Q: The target is the protein with UniProt accession O67189.

Target sequence: METTIFQFQKTFFTKPPKERVFVLHGEEQYLIRTFLSKLKEKYGENYTVLWGDEISEEEFYTALSETSIFGGSKEKAVVIYNFGDFLKKLGRKKKEKERLIKVLRNVKSNYVFIVYDAKLQKQELSSEPLKSVASFGGIVVANRLSKERIKQLVLKKFKEKGINVENDALEYLLQLTGYNLMELKLEVEKLIDYASEKKILTLDEVKRVAFSVSENVNVFEFVDLLLLKDYEKALKVLDSLISFGIHPLQIMKILSSYALKLYTLKRLEEKGEDLNKAMESVGIKNNFLKMKFKSYLKANSKEDLKNLILSLQRIDAFSKLYFQDTVQLLRDFLTSRLEREVVKNTSHGG

Starting nanobody, numbered sequentially along its chain: QLQLVETGGGLVKPGGSLRLSCVVSGFTFSDYEMAWVRQAPGKELEWVSDISSSGDYTYYEDSVKGRFTISTDNAKNTLYLQMSSLKPEDTAVYYCARDDFWSGSLFDYWGQGTQVTVSS

In silico complex, binder last:
Amino acid sequence: METTIFQFQKTFFTKPPKERVFVLHGEEQYLIRTFLSKLKEKYGENYTVLWGDEISEEEFYTALSETSIFGGSKEKAVVIYNFGDFLKKLGRKKKEKERLIKVLRNVKSNYVFIVYDAKLQKQELSSEPLKSVASFGGIVVANRLSKERIKQLVLKKFKEKGINVENDALEYLLQLTGYNLMELKLEVEKLIDYASEKKILTLDEVKRVAFSVSENVNVFEFVDLLLLKDYEKALKVLDSLISFGIHPLQIMKILSSYALKLYTLKRLEEKGEDLNKAMESVGIKNNFLKMKFKSYLKANSKEDLKNLILSLQRIDAFSKLYFQDTVQLLRDFLTSRLEREVVKNTSHGG
Amino acid sequence: QLQLVETGGGLVKPGGSLRLSCVVSGFTFSDYEMAWVRQAPGKELEWVSDISSSGDYTYYEDSVKGRFTISTDNAKNTLYLQMSSLKPEDTAVYYCARDDFWSGSLFDYWGQGTQVTVSS
Repeated sequence: METTIFQFQKTFFTKPPKERVFVLHGEEQYLIRTFLSKLKEKYGENYTVLWGDEISEEEFYTALSETSIFGGSKEKAVVIYNFGDFLKKLGRKKKEKERLIKVLRNVKSNYVFIVYDAKLQKQELSSEPLKSVASFGGIVVANRLSKERIKQLVLKKFKEKGINVENDALEYLLQLTGYNLMELKLEVEKLIDYASEKKILTLDEVKRVAFSVSENVNVFEFVDLLLLKDYEKALKVLDSLISFGIHPLQIMKILSSYALKLYTLKRLEEKGEDLNKAMESVGIKNNFLKMKFKSYLKANSKEDLKNLILSLQRIDAFSKLYFQDTVQLLRDFLTSRLEREVVKNTSHGG
Repeated sequence: QLQLVETGGGLVKPGGSLRLSCVVSGFTFSDYEMAWVRQAPGKELEWVSDISSSGDYTYYEDSVKGRFTISTDNAKNTLYLQMSSLKPEDTAVYYCARDDFWSGSLFDYWGQGTQVTVSS
């Protein structure tokens, strides 16, 4: 069967299903966490977690067949993370997949929940063992909540605490977090603590509190400065990030992701696609980020973005193959770009 | 022990009114946020309305704004949904649910539902 996480949570806890094996996946990971939290509350000591990247094949099959003989409850809830990594260990051997499917099909006393940290593609769901699980078990999807619903969850909490949030402050917070519920929960709790006596939150206050606490905001400031070609300020922010303990590979990951998205947007614009829709197709749905990406597109030609991508690939390769210091390579890159910008701005024929 | 029980559904003509009730037991009603959620035949669950624990904040889906009113009676541990100007597209099973997002649970407990049918 296929169903949504809300429908599944509603039915699972009121009338136990006949099926014993379920796949949980989706874009709204907070909802999966909600279901698993209630599951843990229900099963207590009979709630077992397996990590597919850490366990052996035999440990996996033993855990699925195990039953409780003490305490009155005879069933367990077995939750499996990193199942894809477990499948990689099995390899592509047909016999091993058939054994896995047979074991999953014959789960009798327990419930088994295979948990993915993203939404699975149609091809993945059509492949074994998940194709068979859809037949004898269930596929449960946690779809993204609408932006309006997420906004109302946040507003409701501030109102419950008696805090008046200015409209622009609220919109800034939502855009800053990209409407991500896990991040929003943390930021809202901090803002409530900050405003506990004042009972008012302004845009300036949200900018101070959210900015000062979020490590990702600091990396985005670096990426923003670099993409707007302010290499001098970018170098200063880079040094601050490193002293703050930010891993340089995280910086490279975010910068590379932005550069690739910008290059893709240039190509989609050349094909005549609407920029707003093109941005959504590469995962840029936040209005604040859309505005920033428009600025980045203005500041960078397609050739600029191609050269940036190639430089980042070179830095990444040297870091991995030659164990070169990623921070120093990135500094050297920025310094070289700054020197070229100065030469270009002062030379007309040279 | 924790229970949410919906009542007040039924058959009604377009333009008519119904009042749904949800009686709650097993937790302190005034400590939790509550919601009405509906499911039309062959459709997914739809968030209709919710109310903060204090009652000071209410939300309505656009299609029901101005027609539906959510309220609580803390003395009776009861959540209400007053529905007016009912349309055939309001036909659904209506559930009450506990909304506890900030404690790590969103819609963690549900009622059995009550059927609302709007037809001539």

A: All structures and binding outcomes here are computed predictions, not experimental measurements.

Q: The first design has glutamate in place of both Ser103 and Ser105, and proline in place of Leu106, in the binder's CDR3 loop. Ser103 has no steady partner, Ser105 grazes target Tyr30 and Thr34, and Leu106 rests against target Phe6 and Leu31. Would you expect these mutations to loosen the binder's hold?

A: Yes, the predicted hold loosens, so the start remains the running best. No reliable pose emerges to explain why.

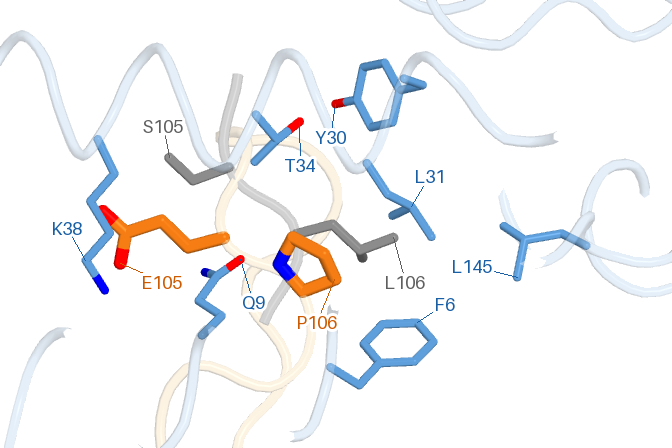
Proline in place of Leu106 and glutamate in place of Ser105, old side chains gray and new orange, with target residues including Phe6 and Thr34 blue. Throughout, dashed lines are the polar contacts of just the one model drawn; some don't hold up in repeat predictions, and the text doesn't count them.

Q: In CDR1, Glu33 forms a salt bridge with target Lys156 but sits near the like-charged Glu160. Is the binder improved by tyrosine in place of Glu33?

A: It appears not; predicted binding worsens. The pose is uncertain, but losing the bridge may outweigh any relief from repulsion.

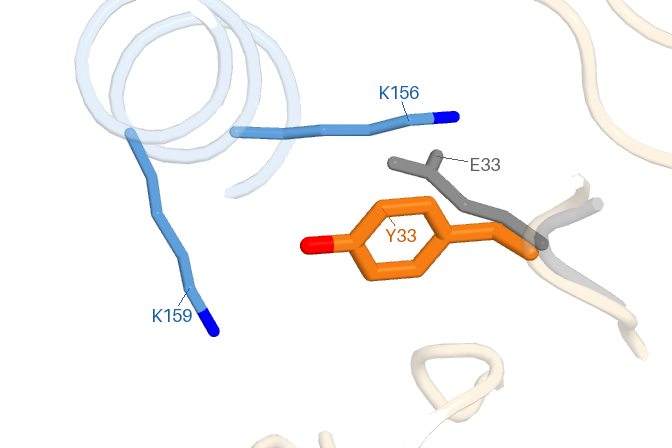
Tyrosine in place of Glu33, the old binder overlaid on the new pose, with target Lys156 and Lys159.

Q: Take arginine in place of Ser53, proline in place of Leu106 and tryptophan in place of Phe107. Ser53, in CDR2, hydrogen-bonds to target Glu160; the other two touch target Phe6. True or false: these would favor binding.

A: False; predicted binding is about the same, so none is kept. Arg53 pairs with target Glu160, perhaps offset by repulsion from nearby Lys157 and Lys161. Pro106 meets target Tyr30 and Thr34, while Trp107 preserves the old contacts.

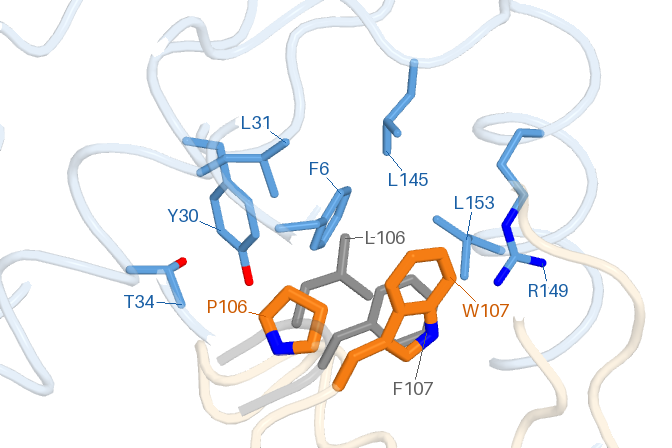
Proline in place of Leu106 and tryptophan in place of Phe107, with target Phe6, Tyr30 and Thr34.

Q: Now arginine in place of Ser53 and proline in place of Leu106 come with threonine in place of both Ser52, which touches target Lys156, and Asp100, which lacks a partner. Does this reduce binding?

A: No, predicted binding increases, making this the running best. Arg53 bridges to target Glu160, and Pro106 lies against target Phe6 and Thr34, its backbone bonding to Gln9. The threonines contribute little contact. Charge pairing and a stiffer loop may help, though neither is isolated.

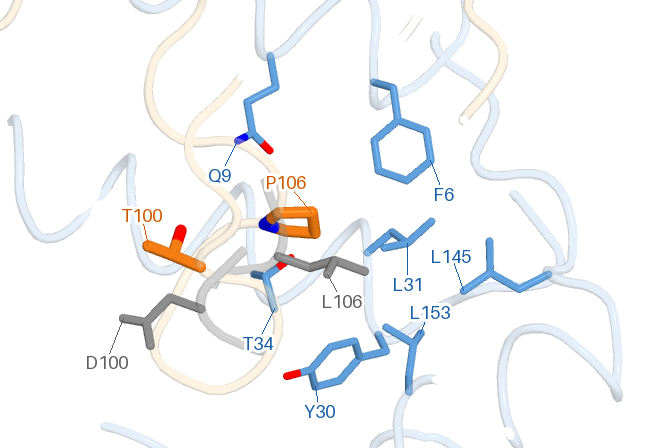
Proline in place of Leu106 and threonine in place of Asp100, with target Phe6, Gln9 and Thr34.

Q: Next come tyrosine in place of Glu33, glutamate in place of Thr52, valine in place of Trp102 and tryptophan in place of Asp108. Glu33 pairs with target Lys156, which Thr52 grazes; Trp102 nestles among target Leu153, Val154, Lys157 and Lys185; Asp108's backbone bonds to target Lys38. Would you expect a looser hold?

A: Yes, the predicted hold is far looser, with no dependable pose. Losing both a salt bridge and a large ring plausibly contributes.

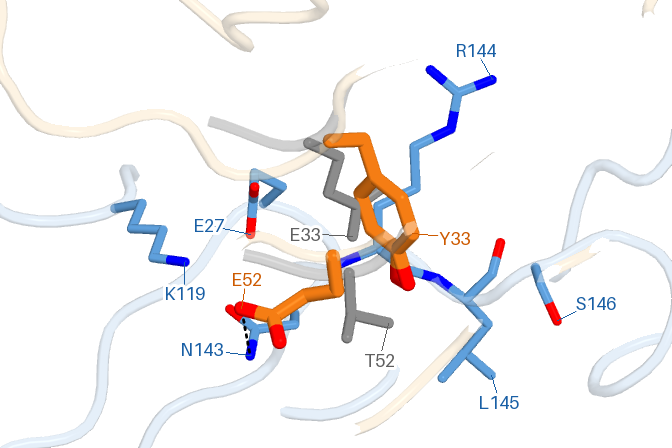
Tyrosine in place of Glu33 and glutamate in place of Thr52, the old binder overlaid on the new pose, with target Arg144 and Leu145.

Q: Consider serine in place of Thr52, aspartate in place of Thr100, leucine in place of Phe101, glutamate in place of Ser103 and threonine in place of Ser105. Phe101 covers a hydrophobic target patch including Tyr30, Leu153 and Leu181; Ser105 contacts target Gln9 and Lys38; the others touch little. Is the binder improved?

A: It appears so in the prediction, and all five are kept. Leu101 covers less of the patch, Glu103 brushes target Lys157 and Lys185, and binder Asp99 switches its salt bridge from target Lys156 to Arg149. An acid near lysines may help, but the cause is unclear.

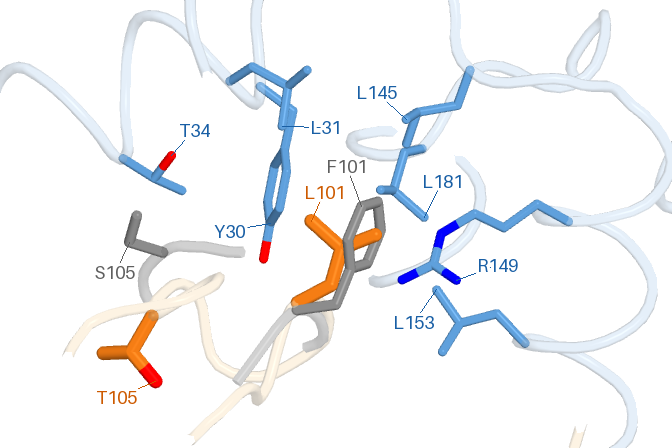
Leucine in place of Phe101 and threonine in place of Ser105, with target Tyr30, Leu153 and Leu181.

Q: True or false: methionine in place of Leu101, on that patch, would favor binding relative to the running best.

A: False; it is predicted to disfavor binding. Met101 reaches target Phe6, Leu31 and Leu145 but stops pressing against Tyr30 and Leu181, which may matter more.

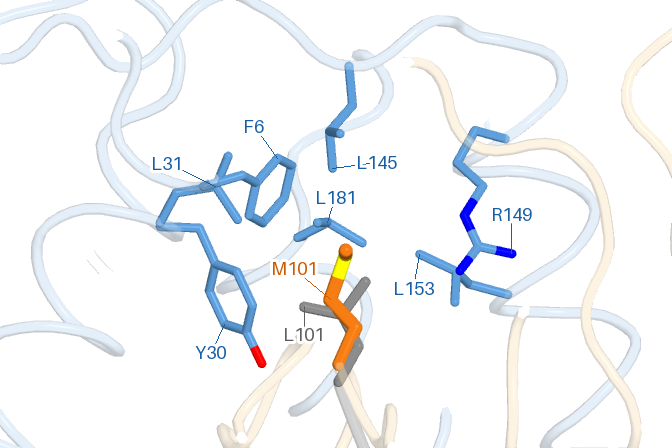
Methionine in place of Leu101, with target Phe6, Tyr30 and Leu181.

Q: What about serine in place of Asp31, phenylalanine in place of Leu101 and aspartate in place of Gly104? Asp31 lacks a partner, Leu101 occupies the patch, and Gly104 skims target Tyr30 and Thr34. Do these reduce binding?

A: Predicted binding probably falls, so they are dropped. Phe101 keeps leucine's contacts, and Asp104 bridges to target Arg33 and Lys185. However, binder Trp102 loses its backbone bond to target Tyr30, perhaps because the loop needs glycine's flexibility.

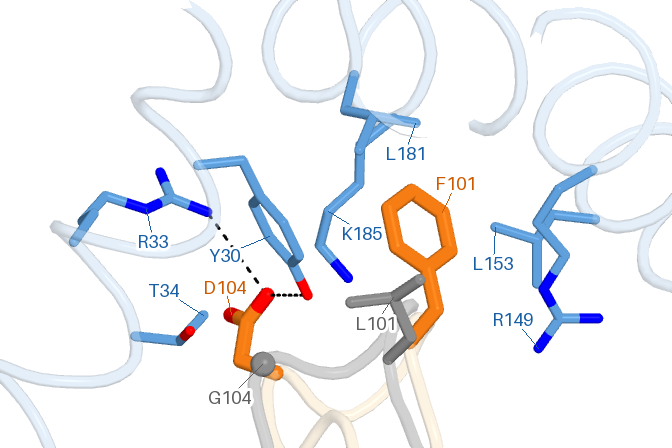
Phenylalanine in place of Leu101 and aspartate in place of Gly104, with target Tyr30, Arg33 and Lys185.

Q: Another design has tryptophan in place of Leu101 on the patch, tyrosine in place of Trp102, and serine in place of the unengaged Thr105. Trp102 lies against the target helices bearing Leu153 and Lys185. Would you expect the hold to loosen?

A: Yes, the modelled hold loosens greatly, without a trustworthy pose. The loop tip may not accommodate these ring shapes.

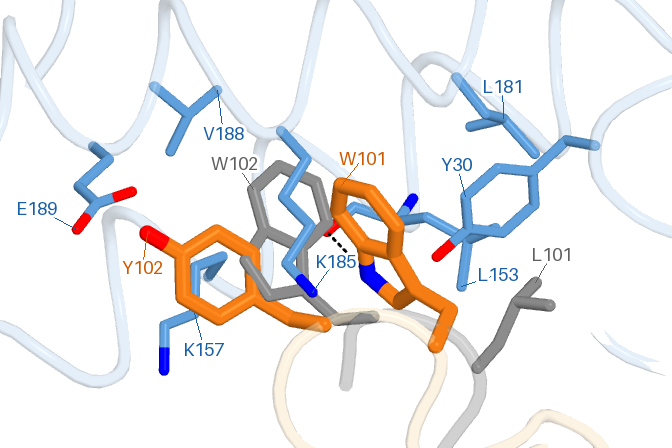
Tyrosine in place of Trp102 and tryptophan in place of Leu101, with target Tyr30, Leu153 and Lys185.

Q: Glu33 pairs with target Lys156, and Pro106 touches target Phe6 and Thr34. Is the binder improved by tyrosine in place of each?

A: It appears not; predicted binding worsens sharply. Tyr33 hydrogen-bonds to target Glu160 but forfeits the salt bridge, while Tyr106 meets target Phe6 and Leu31. Lost charge pairing and loop rigidity could both matter.

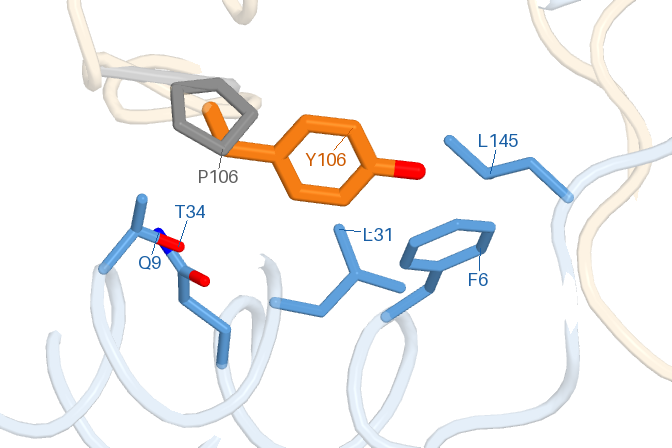
Tyrosine in place of Pro106, with target Phe6, Leu31 and Thr34.

Q: Neither Ala35 nor Thr105 steadily touches the target. True or false: histidine in place of Ala35 with serine in place of Thr105 would favor binding.

A: False; computed binding is far worse. No convincing pose offers an explanation, though histidine might crowd its neighbors in the binder.

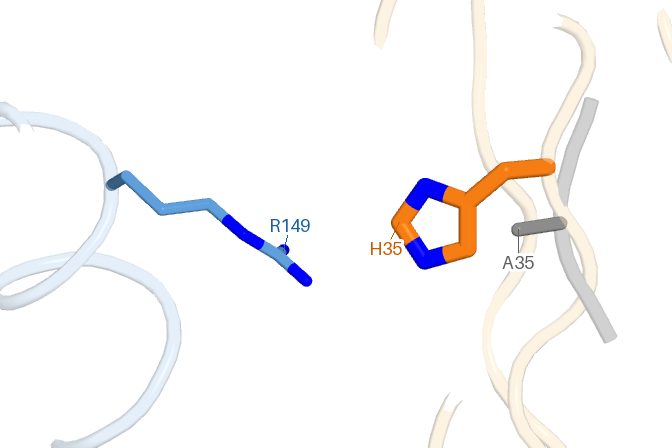
Histidine in place of Ala35, with target Arg149.

Q: Framework residue Glu61 has no steady partner, while Leu101 touches target Tyr30, Leu153 and Leu181. Does alanine in place of Glu61 with phenylalanine in place of Leu101 reduce binding?

A: No, predicted binding increases, giving a new running best. Phe101 retains those contacts and adds target Leu145. Its ring may fill the patch better, although Ala61 could contribute without touching the target.

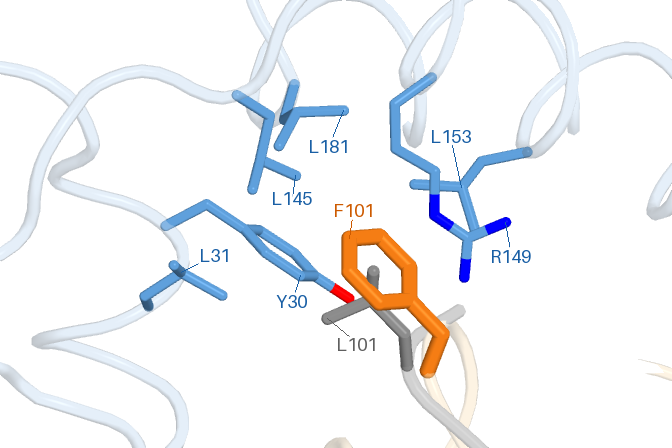
Phenylalanine in place of Leu101, with target Tyr30, Leu145 and Leu153.

Q: Take glutamate in place of Asp50, histidine in place of Tyr59 and methionine in place of Phe107. Asp50 bridges to target Arg149 and Lys156, Tyr59 leans on target Gln152 and Lys156, and Phe107 meets target Phe6. Would you expect a looser hold?

A: Yes, a much looser one is predicted. Glu50 and Met107 keep the same partners, while His59 trades target Lys156 for Glu148. Framework contacts with target Thr4, Phe6 and Gln7 are lost, suggesting the binder sits differently.

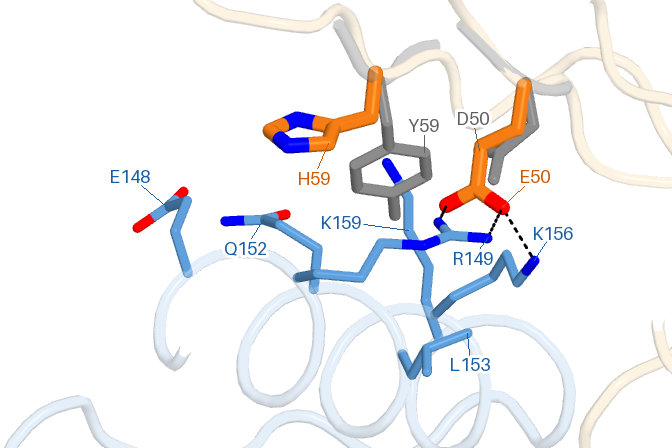
Glutamate in place of Asp50 and histidine in place of Tyr59, with target Arg149, Gln152 and Lys156.

Q: Next are serine in place of Asp31, glutamate in place of Asp56, threonine in place of Tyr57 and isoleucine in place of Thr105. Both aspartates lack partners; Tyr57 touches target Lys159, and Thr105 now touches target Lys38. Is the binder improved?

A: Slightly, by prediction, and this becomes the running best. Ile105 rests on target Lys38, perhaps suiting its hydrocarbon stem, while the other three make little or no contact.

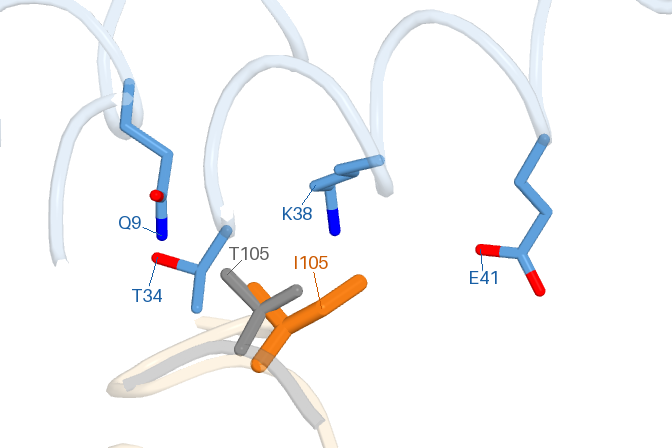
Isoleucine in place of Thr105, with target Thr34 and Lys38.

Q: True or false: threonine in place of Ile105 alone, beside target Lys38, would favor binding.

A: False; predicted binding weakens, even though Thr105 keeps that contact and hydrogen-bonds to target Thr34's backbone. This suggests a nonpolar side chain suits the spot better.

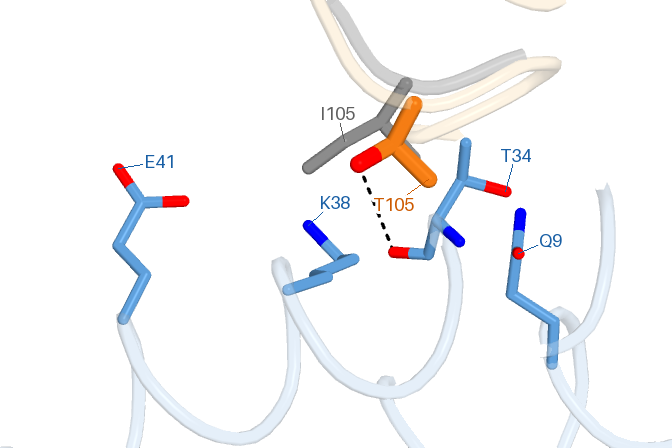
Threonine in place of Ile105, with target Thr34 and Lys38.

Q: Ser52 has no steady contact, and Thr57 grazes target Lys159. Does threonine in place of Ser52 with tyrosine in place of Thr57 reduce binding?

A: Probably so, in the prediction, and neither is kept. Thr52 meets target Lys156 and Glu160, and Tyr57 leans on target Lys159, gains that leave the result unexplained.

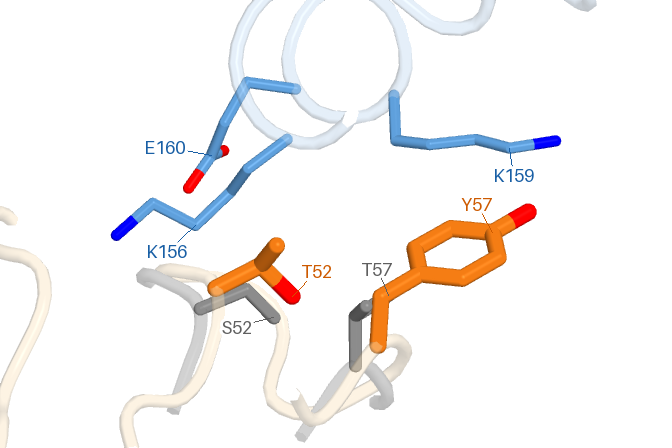
Threonine in place of Ser52 and tyrosine in place of Thr57, with target Lys156, Lys159 and Glu160.

Q: Asp100 lacks a partner, and Ile105 touches target Lys38. Would you expect threonine in place of both to loosen the hold?

A: Yes, the predicted hold loosens. Thr100 finds no partner, and Thr105 again bonds to target Thr34. Losing isoleucine, unfavorable on its own, may be explanation enough.

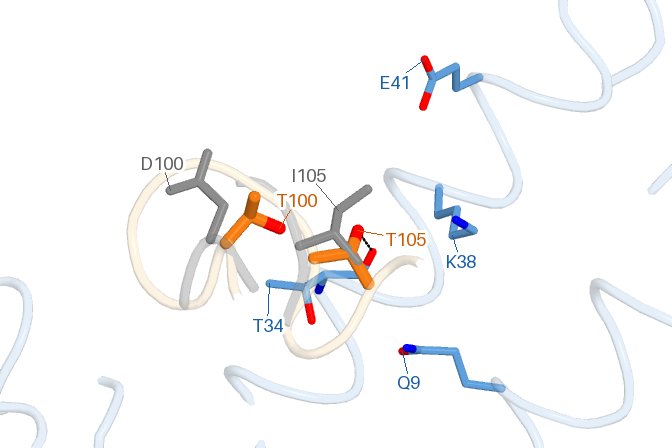
Threonine in place of both Ile105 and Asp100, with target Thr34 and Lys38.

Q: Which design is best overall?

A: The one that introduces Ile105, predicted to bind far better than the start. It carries Ser31, Arg53, Glu56, Thr57, Ala61, Glu103, Ile105 and Pro106.

Its sequence: QLQLVETGGGLVKPGGSLRLSCVVSGFTFSSYEMAWVRQAPGKELEWVSDISRSGETTYYADSVKGRFTISTDNAKNTLYLQMSSLKPEDTAVYYCARDDFWEGIPFDYWGQGTQVTVSS

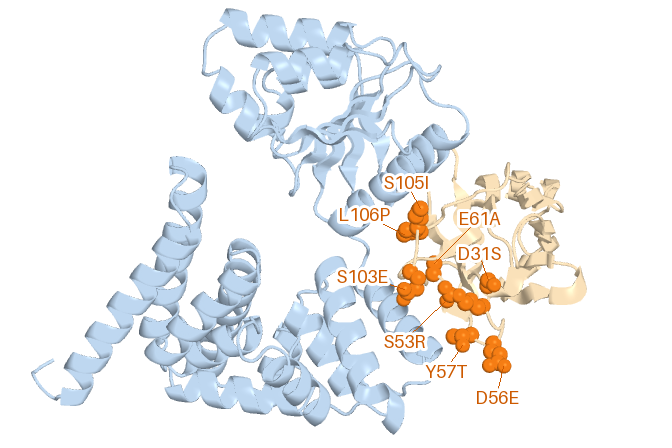
The final complex, target pale blue and binder pale orange, with side chains that differ from the start as orange spheres.

Q: What does this target want from a binder?

A: The predictions favor a CDR3 with hydrophobic anchors: Phe101 on the target's Tyr30 and leucine patch, Trp102 against target Leu153, Val154 and Lys185, Ile105 on target Lys38, and Pro106 and Phe107 against target Phe6. Framework residues Gln39, Leu45, Tyr95 and Trp110 support these along the target's first helix.

They also favor complementary charges: Glu33 and Asp50 facing target Lys156, Glu103 facing target Lys157, and Arg53 facing target Glu160.

Single mutations argue against tyrosine at binder position 33, methionine at 101 and threonine at 105. Replacing Trp102, enlarging Ala35, or altering Asp50, Tyr59 and Phe107 together also looks risky, though that evidence comes only from combined mutations.